The target was a protein with an isochorismatase-like domain, and the binder was a nanobody directed at a site made largely of loops, with contributions from strands and a helix.

Target sequence: MSQSGKAFRELTGQKPSTATTSDSTLIIVDAQNEYAEGALKVTNAAETREATAGLLERYRAAKGRVVHVTHSVPEGTPVFTPGTRLAEEFDELKPKDGEKVVQKIHPSAFADTVLHDYLRGSGGQKIVLAGYMAHVCVSTTARDGARLGYDVLIAEDCVGDRDIPGASGAEVTKMVMHELADFFATVVKSTDIK

Starting nanobody: EVQLVESGGGLVQPGGSLRLSCAASGRTYGISDMAWYRQAPGKGRELVAGILWGVLPFYADSVKGRFTISRDNAKNTLYLQMNSLRPEDTAVYYCAALGVDYDSPDKGQRSINNYWGQGTLVTVSS

Predicted complex (target, then binder):
């Protein structure tokens, strides 16, 4: 509302997309304790994990498609440390039977993973992204998803970031949502996904 | 198949420097994070330094400020510059990498493999 310019997608005549728990796949990116408790702690972990849990619950109740993506690092690495709580997903967001689990070693959830093949096989072109960090793994996944032809949506209240030089986590998240909404994705609130 | 070959080890006096290299060859397009580990005689292998996401270096506390890790992506080569060496740095140094096994398609999952070099000996002694 405070921005006066038009998105690139608006200038080219694209309308914002919508999603439901039935016509899309929820992809939860790197919802691991590193972002709540570790060196990469994000500034809004409590609020975003609560919103993500609510969204996940609605997908589960609708028997919707859910993919859990986790980031893997070498043994002994001080972030996402294998074999520790830091590598584990948030307790309330852990996978259940029938939900897809994808491990990645690059920022994008599509890079060198089965994610693209899985999504093509399940028949859906709409994907809804939640998770961390907004400017790294969420952003790269959204941009790759768009390049691969997916209708990408981002639940902005389910993503977050950490303070970096020059910007707070909230400022980083907000700017990333603006950038993605300009060209690559539709940004929504999780409660807009019915 | 990925091969990691280390070089640059040797005998050096305390306070000296060495530069280790690790050349990656083979199917290197699936490699992501790379790291240096070391193993002193009679001890377990420990992380020395690594590069997360191809760009973010991290270090064990025991080497922070003395060692510098870097990667030349054009050459698929990982480096470890070791300055101000101490006798306790004496170890066999191993290069390691995370990679994806493209030949593991079943159950809709790709395996993540750890690849290891043969090691290069560093001895710090007066």
């Amino acid at each position: 509302m405070s921005q006066s310019g038009k998105a690139f997608r608006e200038l080219t005549g694209q309308k914002p997309s919508t999603a439901t728990t039935s016509d899309s796949t929820l992809i939860i990116v790197d919802a691991q304790n590193e972002y709540a408790e570790g060196a990469l702690k994000v500034t809004n972990a409590a609020e975003t994990r609560e919103a993500t849990a609510g969204l996940l619950e609605r997908y589960r109740a609708a028997k919707g498609r859910v993919v859990h993506v986790t980031h893997s690092v070498p043994e002994g690495t001080p972030v996402f440390t294998p074999g520790t709580r830091l590598a584990e997903e948030f307790d309330e967001l852990k996978p259940k039977d029938g939900e897809k689990v994808v491990q990645k070693i690059h920022p994008s959830a599509f890079a060198d993973t089965v994610l693209h093949d899985y999504l093509r096989g399940s028949g859906g072109q709409k994907i809804v992204l939640a998770g961390y960090m907004a400017h790294v793994c969420v952003s790269t996944t959204a941009r790759d998803g768009a390049r691969l032809g997916y209708d990408v949506l981002i639940a902005e209240d389910c993503v977050g970031d950490r303070d970096i030089p020059g910007a707070s986590g909230a400022e980083v998240t907000k700017m990333v949502m603006h950038e993605l909404a300009d060209f690559f994705a539709t940004v929504v609130k999780s409660t807009d996904i019915k | 198949e990925v091969q990691l070959v280390e070089s640059g080890g040797g005998l050096v006096q305390p306070g000296g420097s060495l530069r280790l290299s690790c050349a990656a060859s083979g199917r290197t397009y699936g490699i992501s994070d790379m790291a240096w580990y070391r193993q002193a005689p009679g001890k377990g292998r420990e992380l020395v330094a690594g590069i997360l996401w191809g760009v973010l270096p991290f270090y064990a506390d025991s080497v922070k400020g003395r060692f510098t890790i870097s990667r030349d992506n054009a050459k698929n080569t990982l480096y470890l510059q070791m300055n101000s060496l101490r006798p306790e740095d004496t170890a066999v140094y191993y290069c390691a990498a995370l990679g994806v096994d493209y030949d593991s398609p079943d159950k809709g999952q790709r395996s993540i493999n750890n690849y290891w070099g043969q090691g290069t000996l560093v001895t710090v002694s007066s």

Nothing was measured: all structures and outcomes here came from computation. Residues are numbered sequentially along each chain, not by an antibody scheme.

In the starting model, the target's stretch from His71 to Pro78 met the nanobody's Asp33 in CDR1, Tyr37 in the framework, and Leu52, Trp53 and Phe58 in CDR2. Target Ile105 lay against Ser32 in CDR1 and Leu98, Val100 and Ile112 in CDR3, a loop that also reached target Asp112 to Asp117. Each design was made from the best so far, called the parent, and compared with it.

The first design put histidine in place of Val100 and tyrosine in place of Arg110, both in CDR3. If tested, it would be expected to come out behind the parent. Val100 had rested on target Ile105, while Arg110 had hydrogen-bonded to the backbone of target Thr113 and formed a salt bridge with Asp117. The variant could not be placed reliably. Tyrosine cannot supply that salt bridge, but either substitution could have been responsible.

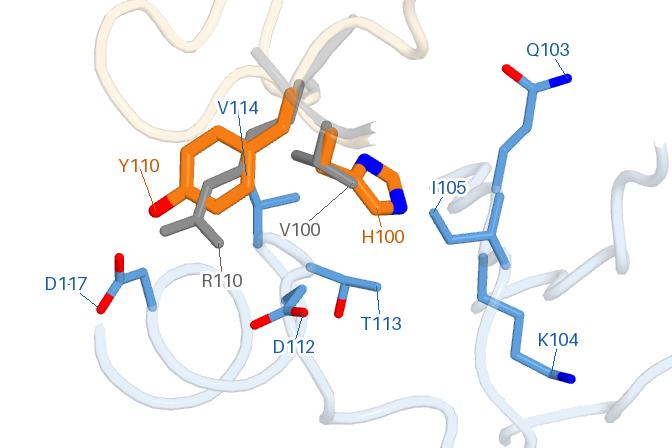
Tyrosine in place of Arg110 and histidine in place of Val100 near target Ile105, Thr113 and Asp117, with old side chains gray, new ones orange and target residues blue. Each close-up shows one of several predicted models, with close polar atoms joined by dashes; the discussion ignores those that don't recur across predictions.

With valine in place of Ile31 in CDR1, predicted engagement of the target persisted essentially unchanged. Isoleucine had only grazed target His106, and valine made no lasting contact, so there was apparently little to lose. The parent was kept.

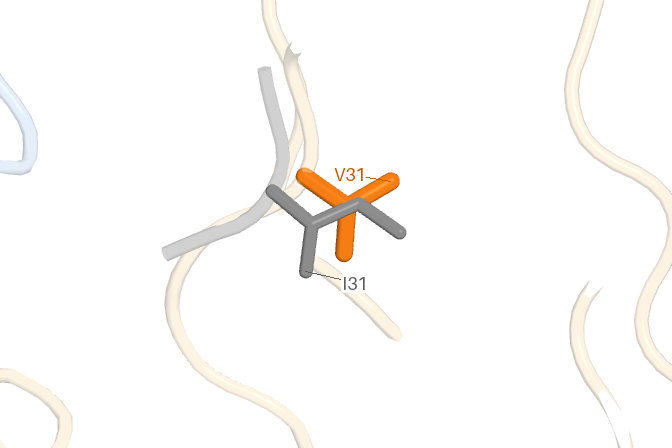
Valine in place of Ile31, with no target residue near enough to draw.

Valine in place of both Leu98 and Gly99 in CDR3 greatly weakened predicted affinity. Leu98 had lain against target Val73, Pro74 and Ile105, with Gly99 just brushing the last of these. No dependable complex emerged. A shorter side chain at 98 may have lost reach, or a branched one at 99 may have crowded the loop.

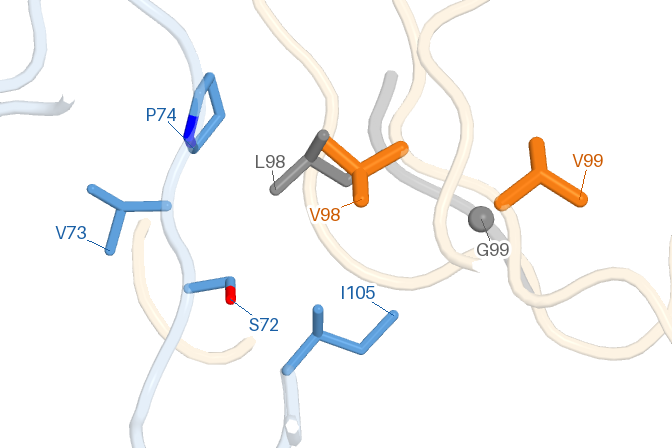
Valine in place of Leu98 and Gly99, near target Val73, Pro74 and Ile105.

Were the binder to take serine in place of Tyr29 in CDR1 and tyrosine in place of Phe58 in CDR2, the expected result would be no real change in binding. Position 29 stayed marginally in touch with target Asp112. Tyr58 kept the ring's contact with target Thr77 and Pro78 and added a hydrogen bond to Thr77. Such bonds often gain little, because they replace bonds to water.

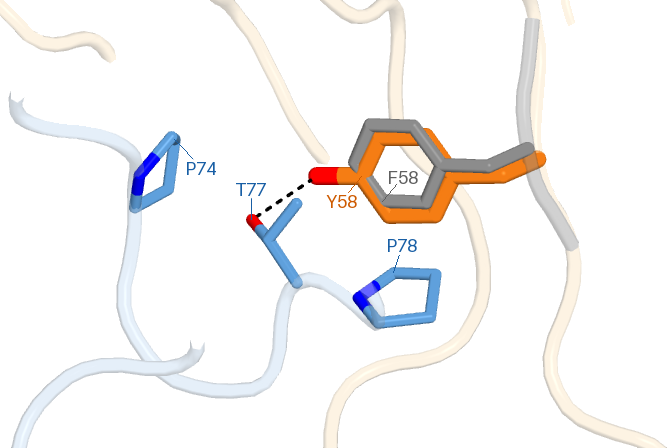
Tyrosine in place of Phe58, near target Pro74, Thr77 and Pro78.

A design with leucine in place of Phe58 and glutamine in place of Gly108 in CDR3 was predicted to come out level with the parent. Leucine held on to target Pro78 but gave up Thr77. Position 108 kept its hydrogen bond to target Lys100, which used the binder's backbone and so needed no particular side chain.

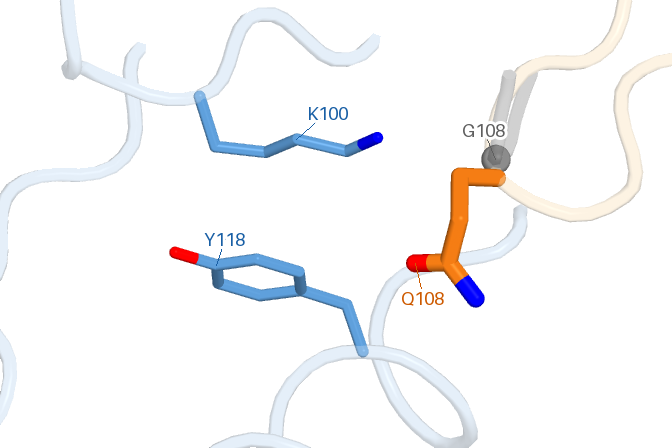
Glutamine in place of Gly108, near target Lys100 and Tyr118.

With leucine in place of Ile31 and threonine in place of Tyr102 in CDR3, modelled engagement held steady. Leucine skimmed target His106, as isoleucine had. Tyr102 had leaned on target Asp112 and hydrogen-bonded to it, whereas threonine found no consistent partner.

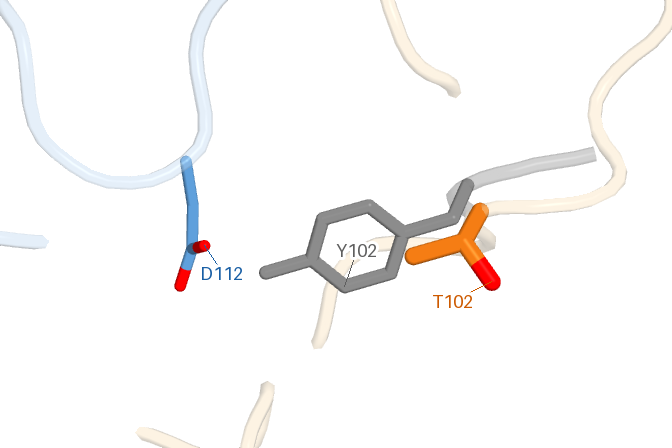
Threonine in place of Tyr102, near target Asp112.

Threonine in place of Tyr102, taken alone, left predicted affinity about where it was. The contact with target Asp112 vanished again, suggesting that it had contributed little. The starting nanobody remained the parent.

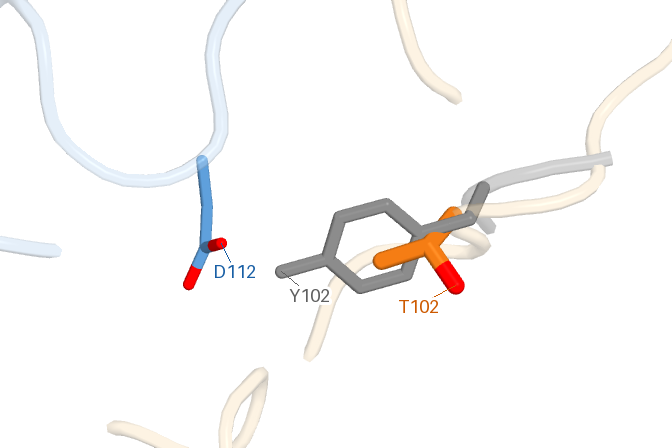
Threonine in place of Tyr102 as a single substitution, beside target Asp112.

Were the binder to carry arginine in place of Asp33 in CDR1, the predicted result would be a large loss of binding. Aspartate had sat against target Pro74, and the variant had no convincing position on the target. Arginine is much longer and oppositely charged, and either property could have interfered.

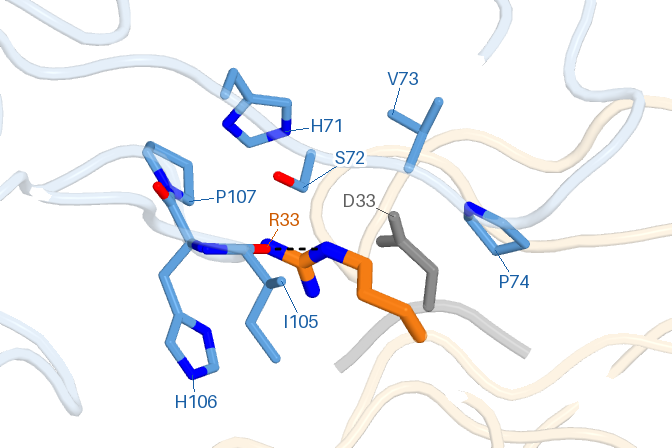
Arginine in place of Asp33, near target His71 to Pro74 and Ile105 to Pro107.

Asparagine in place of Gly30 in CDR1, with tryptophan in place of Gln109 in CDR3, was expected to fall behind the parent if tested. Gly30 had lightly touched target Ile105 and Asp112, and Gln109 had skirted target Lys100 to Gln103 and Val114. The new complex was too uncertain to read, and those faint contacts did not explain the loss.

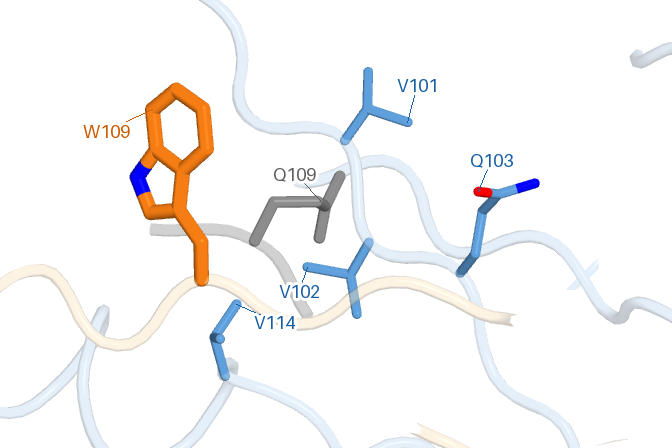
Tryptophan in place of Gln109, near target Val101, Val102, Gln103 and Val114.

With serine in place of Asp33 and proline in place of Gln109, predicted engagement intensified. Serine still lay on target Pro74, while proline retained only a glancing contact with target Val114. Binder Leu52 moved from target Val73 to Pro74, Trp53 left target Pro107, and Gly108 lost its bond to target Lys100. Removing a charge beside a nonpolar ring or stiffening CDR3 might have helped, but the two were not separated. Both substitutions passed into the new parent.

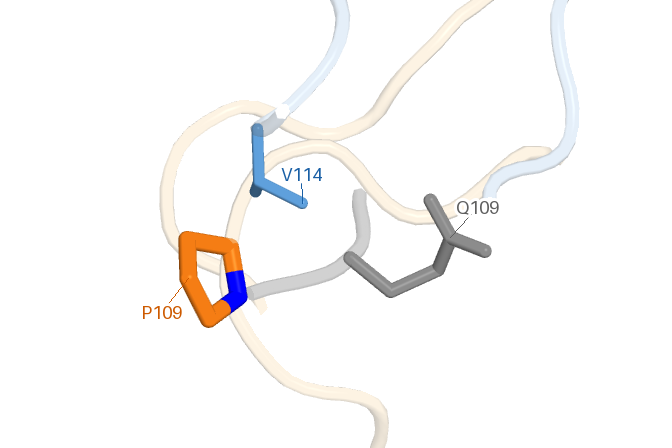
Proline in place of Gln109 near target Val114, with the old binder laid onto the new pose.

Phenylalanine in place of Trp53 in CDR2, with valine in place of Ile112 in CDR3, weakened predicted affinity. Phenylalanine touched target His71, Phe80 and Pro107 but, having no ring nitrogen, lost tryptophan's hydrogen bond to His71. Isoleucine had pressed on target Gln103 and Ile105, whereas valine scarcely reached Gln103. The whole binder also shifted, so the cost could not be assigned to one position.

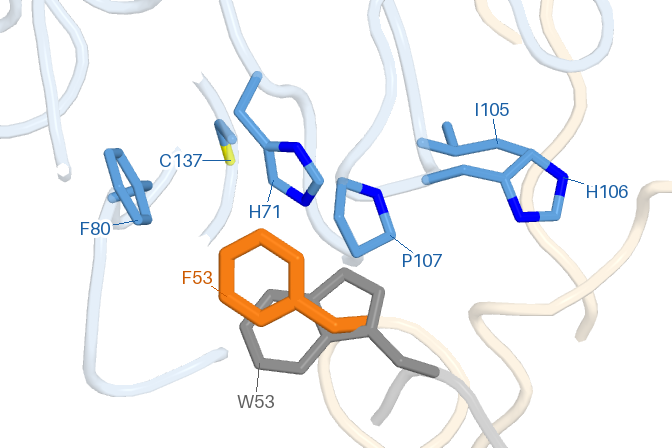
Phenylalanine in place of Trp53, near target His71, Phe80 and Pro107.

Were the parent given tyrosine in place of Phe58 and lysine in place of Gly99, binding would be expected to fall sharply. No trustworthy arrangement was found for the complex. Tyrosine had been tolerated beside target Thr77 and Pro78 in an earlier design, so suspicion fell on the long, charged lysine, where glycine had lain close to target Ile105.

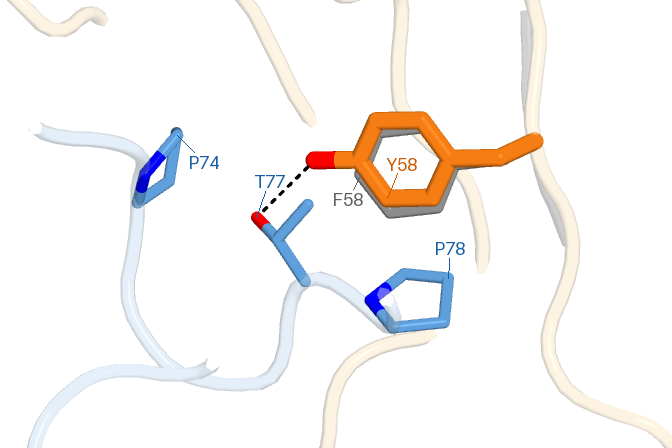
Tyrosine in place of Phe58, beside target Pro74, Thr77 and Pro78.

A design with aspartate in place of Ile31 was predicted to trail the parent. Where isoleucine had hardly met target His106, aspartate hydrogen-bonded to it and lay against both it and Pro107. However, binder Ser32 lost its packing and its hydrogen bond to the backbone of target Ile105. The new bond seemed to have come at the price of a more useful one.

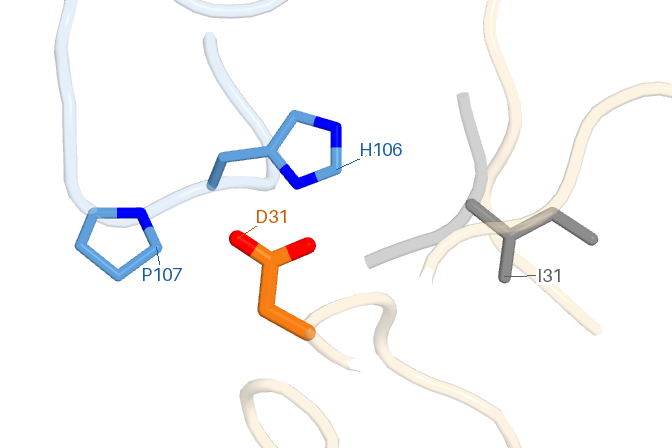
Aspartate in place of Ile31 near target His106 and Pro107, with the old binder laid onto the new pose.

With arginine in place of Tyr102, computed engagement stayed much the same. The hydrogen bond to target Asp112 disappeared, and arginine formed no stable contact despite its complementary charge. Again, this position appeared to matter little.

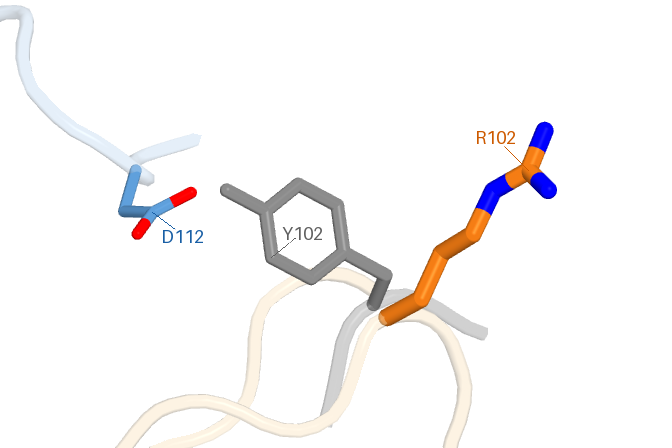
Arginine in place of Tyr102, near target Asp112.

Alanine in place of Gly99 lowered predicted affinity. Like glycine, it only brushed target Ile105, but farther along CDR3, Arg110 lost its packing against target Thr113 and Val114 and its salt bridge to Asp117. New contacts from binder Pro109 to target Asp112 and Thr113 evidently did not compensate. Glycine probably permitted a loop shape that side chains disturbed, which also fitted the valine and lysine designs.

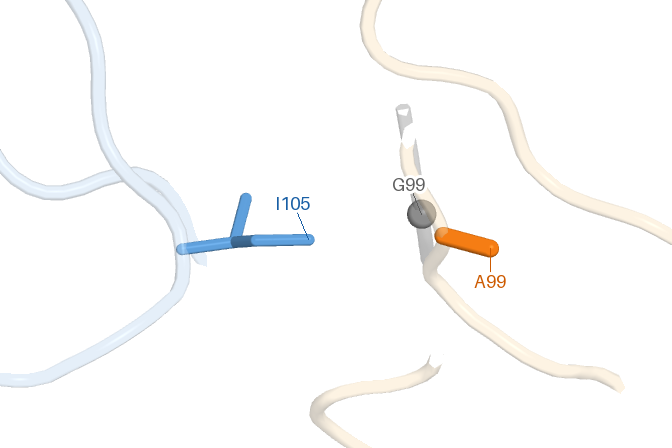
Alanine in place of Gly99, near target Ile105.

Were the binder to take tyrosine in place of Phe58 and lysine in place of Pro109, the predicted result would be a severe loss of binding. Phe58 had rested on target Thr77 and Pro78, and Pro109 had just reached target Val114, but the variant could not be positioned with confidence. Losing proline's rigidity was one possible cause, although tyrosine was never tried alone on this parent.

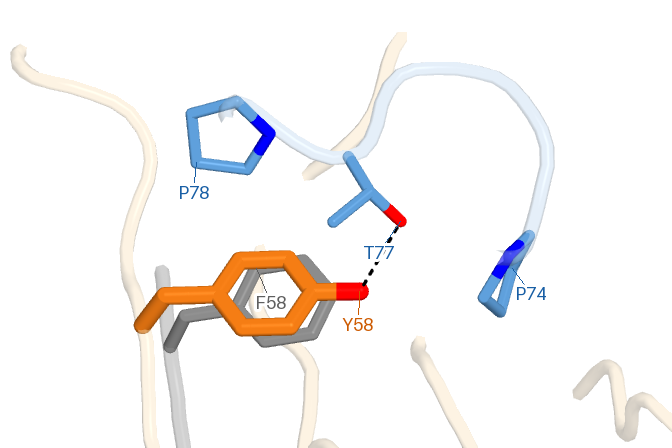
Tyrosine in place of Phe58, shown with target Pro74, Thr77 and Pro78.

Serine in place of Tyr29, with methionine in place of Asn114 in CDR3, was expected to come out ahead of the parent. Position 29 still only grazed target Asp112. The binder's Asn114 had lacked a steady partner, whereas methionine settled against target Pro74, and binder Leu52 regained target Val73. Added nonpolar cover for this loop was a plausible explanation, though methionine was not tested alone. Both substitutions were carried forward.

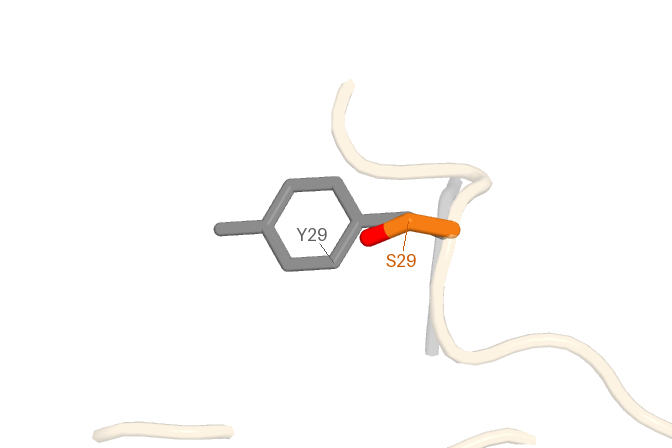
Serine in place of Tyr29, with no target residue near enough to draw.

With isoleucine in place of Phe58, predicted engagement strengthened. The ring had lain on target Thr77 and Pro78, yet isoleucine made only slight contact with Pro78. Elsewhere, binder Pro109 closed onto target Val114, while Leu47 and Leu52 lost contact with target Gly76 and Val73, respectively. The contacts did not clearly account for the gain, and the substitution was kept.

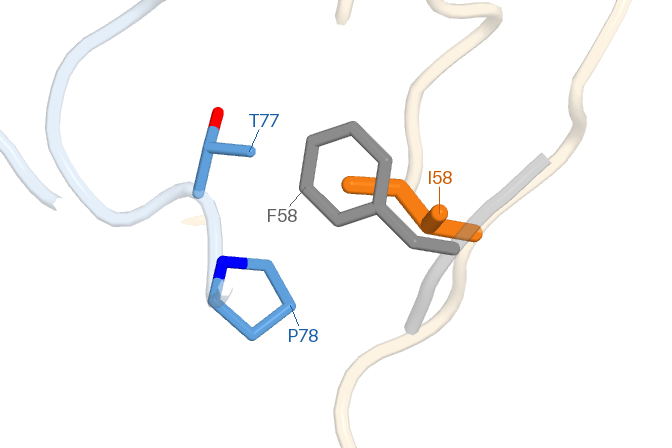
Isoleucine in place of Phe58, near target Thr77 and Pro78.

That design was the best overall. It carried serine in place of both Tyr29 and Asp33, isoleucine in place of Phe58, proline in place of Gln109 and methionine in place of Asn114. It was predicted to bind far better than the starting nanobody, with moderate confidence in the modelled interface.

Final nanobody: EVQLVESGGGLVQPGGSLRLSCAASGRTSGISSMAWYRQAPGKGRELVAGILWGVLPIYADSVKGRFTISRDNAKNTLYLQMNSLRPEDTAVYYCAALGVDYDSPDKGPRSINMYWGQGTLVTVSS

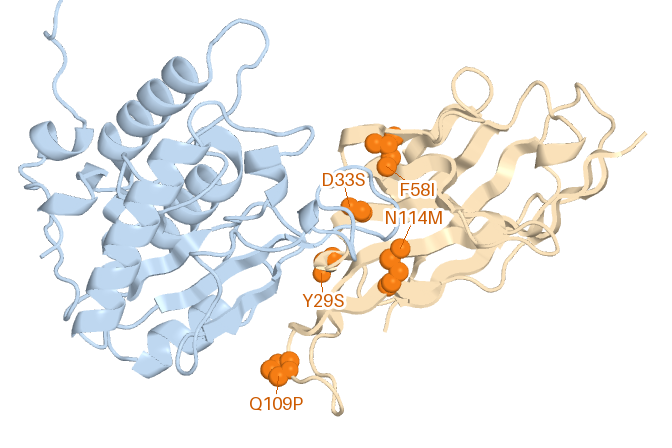
The final complex, with the target pale blue, the binder pale orange and side chains that differ from the start as orange spheres.

The predictions favored a binder that covered two nonpolar target residues: Pro74, with binder Leu52, Leu98, Met114 and a small, neutral Ser33, and Ile105, with binder Leu98, Val100 and Ile112. Around them, hydrogen bonds ran from binder Ser32 and Tyr37 to the backbone of target Ile105 and Glu75, and from binder Trp53 to target His71. The long, positive Arg110 reached the target's Thr113 backbone and Asp117. The binder fared best with glycine at 99, proline at 109 and isoleucine at 58, while position 102 was permissive.

The predictions argued against a side chain at binder position 99, arginine at 33 and aspartate at 31. Less certainly, because the substitutions came in pairs, they discouraged tryptophan or lysine at 109 and the replacement of Gly30, Trp53, Leu98, Val100, Arg110 or Ile112.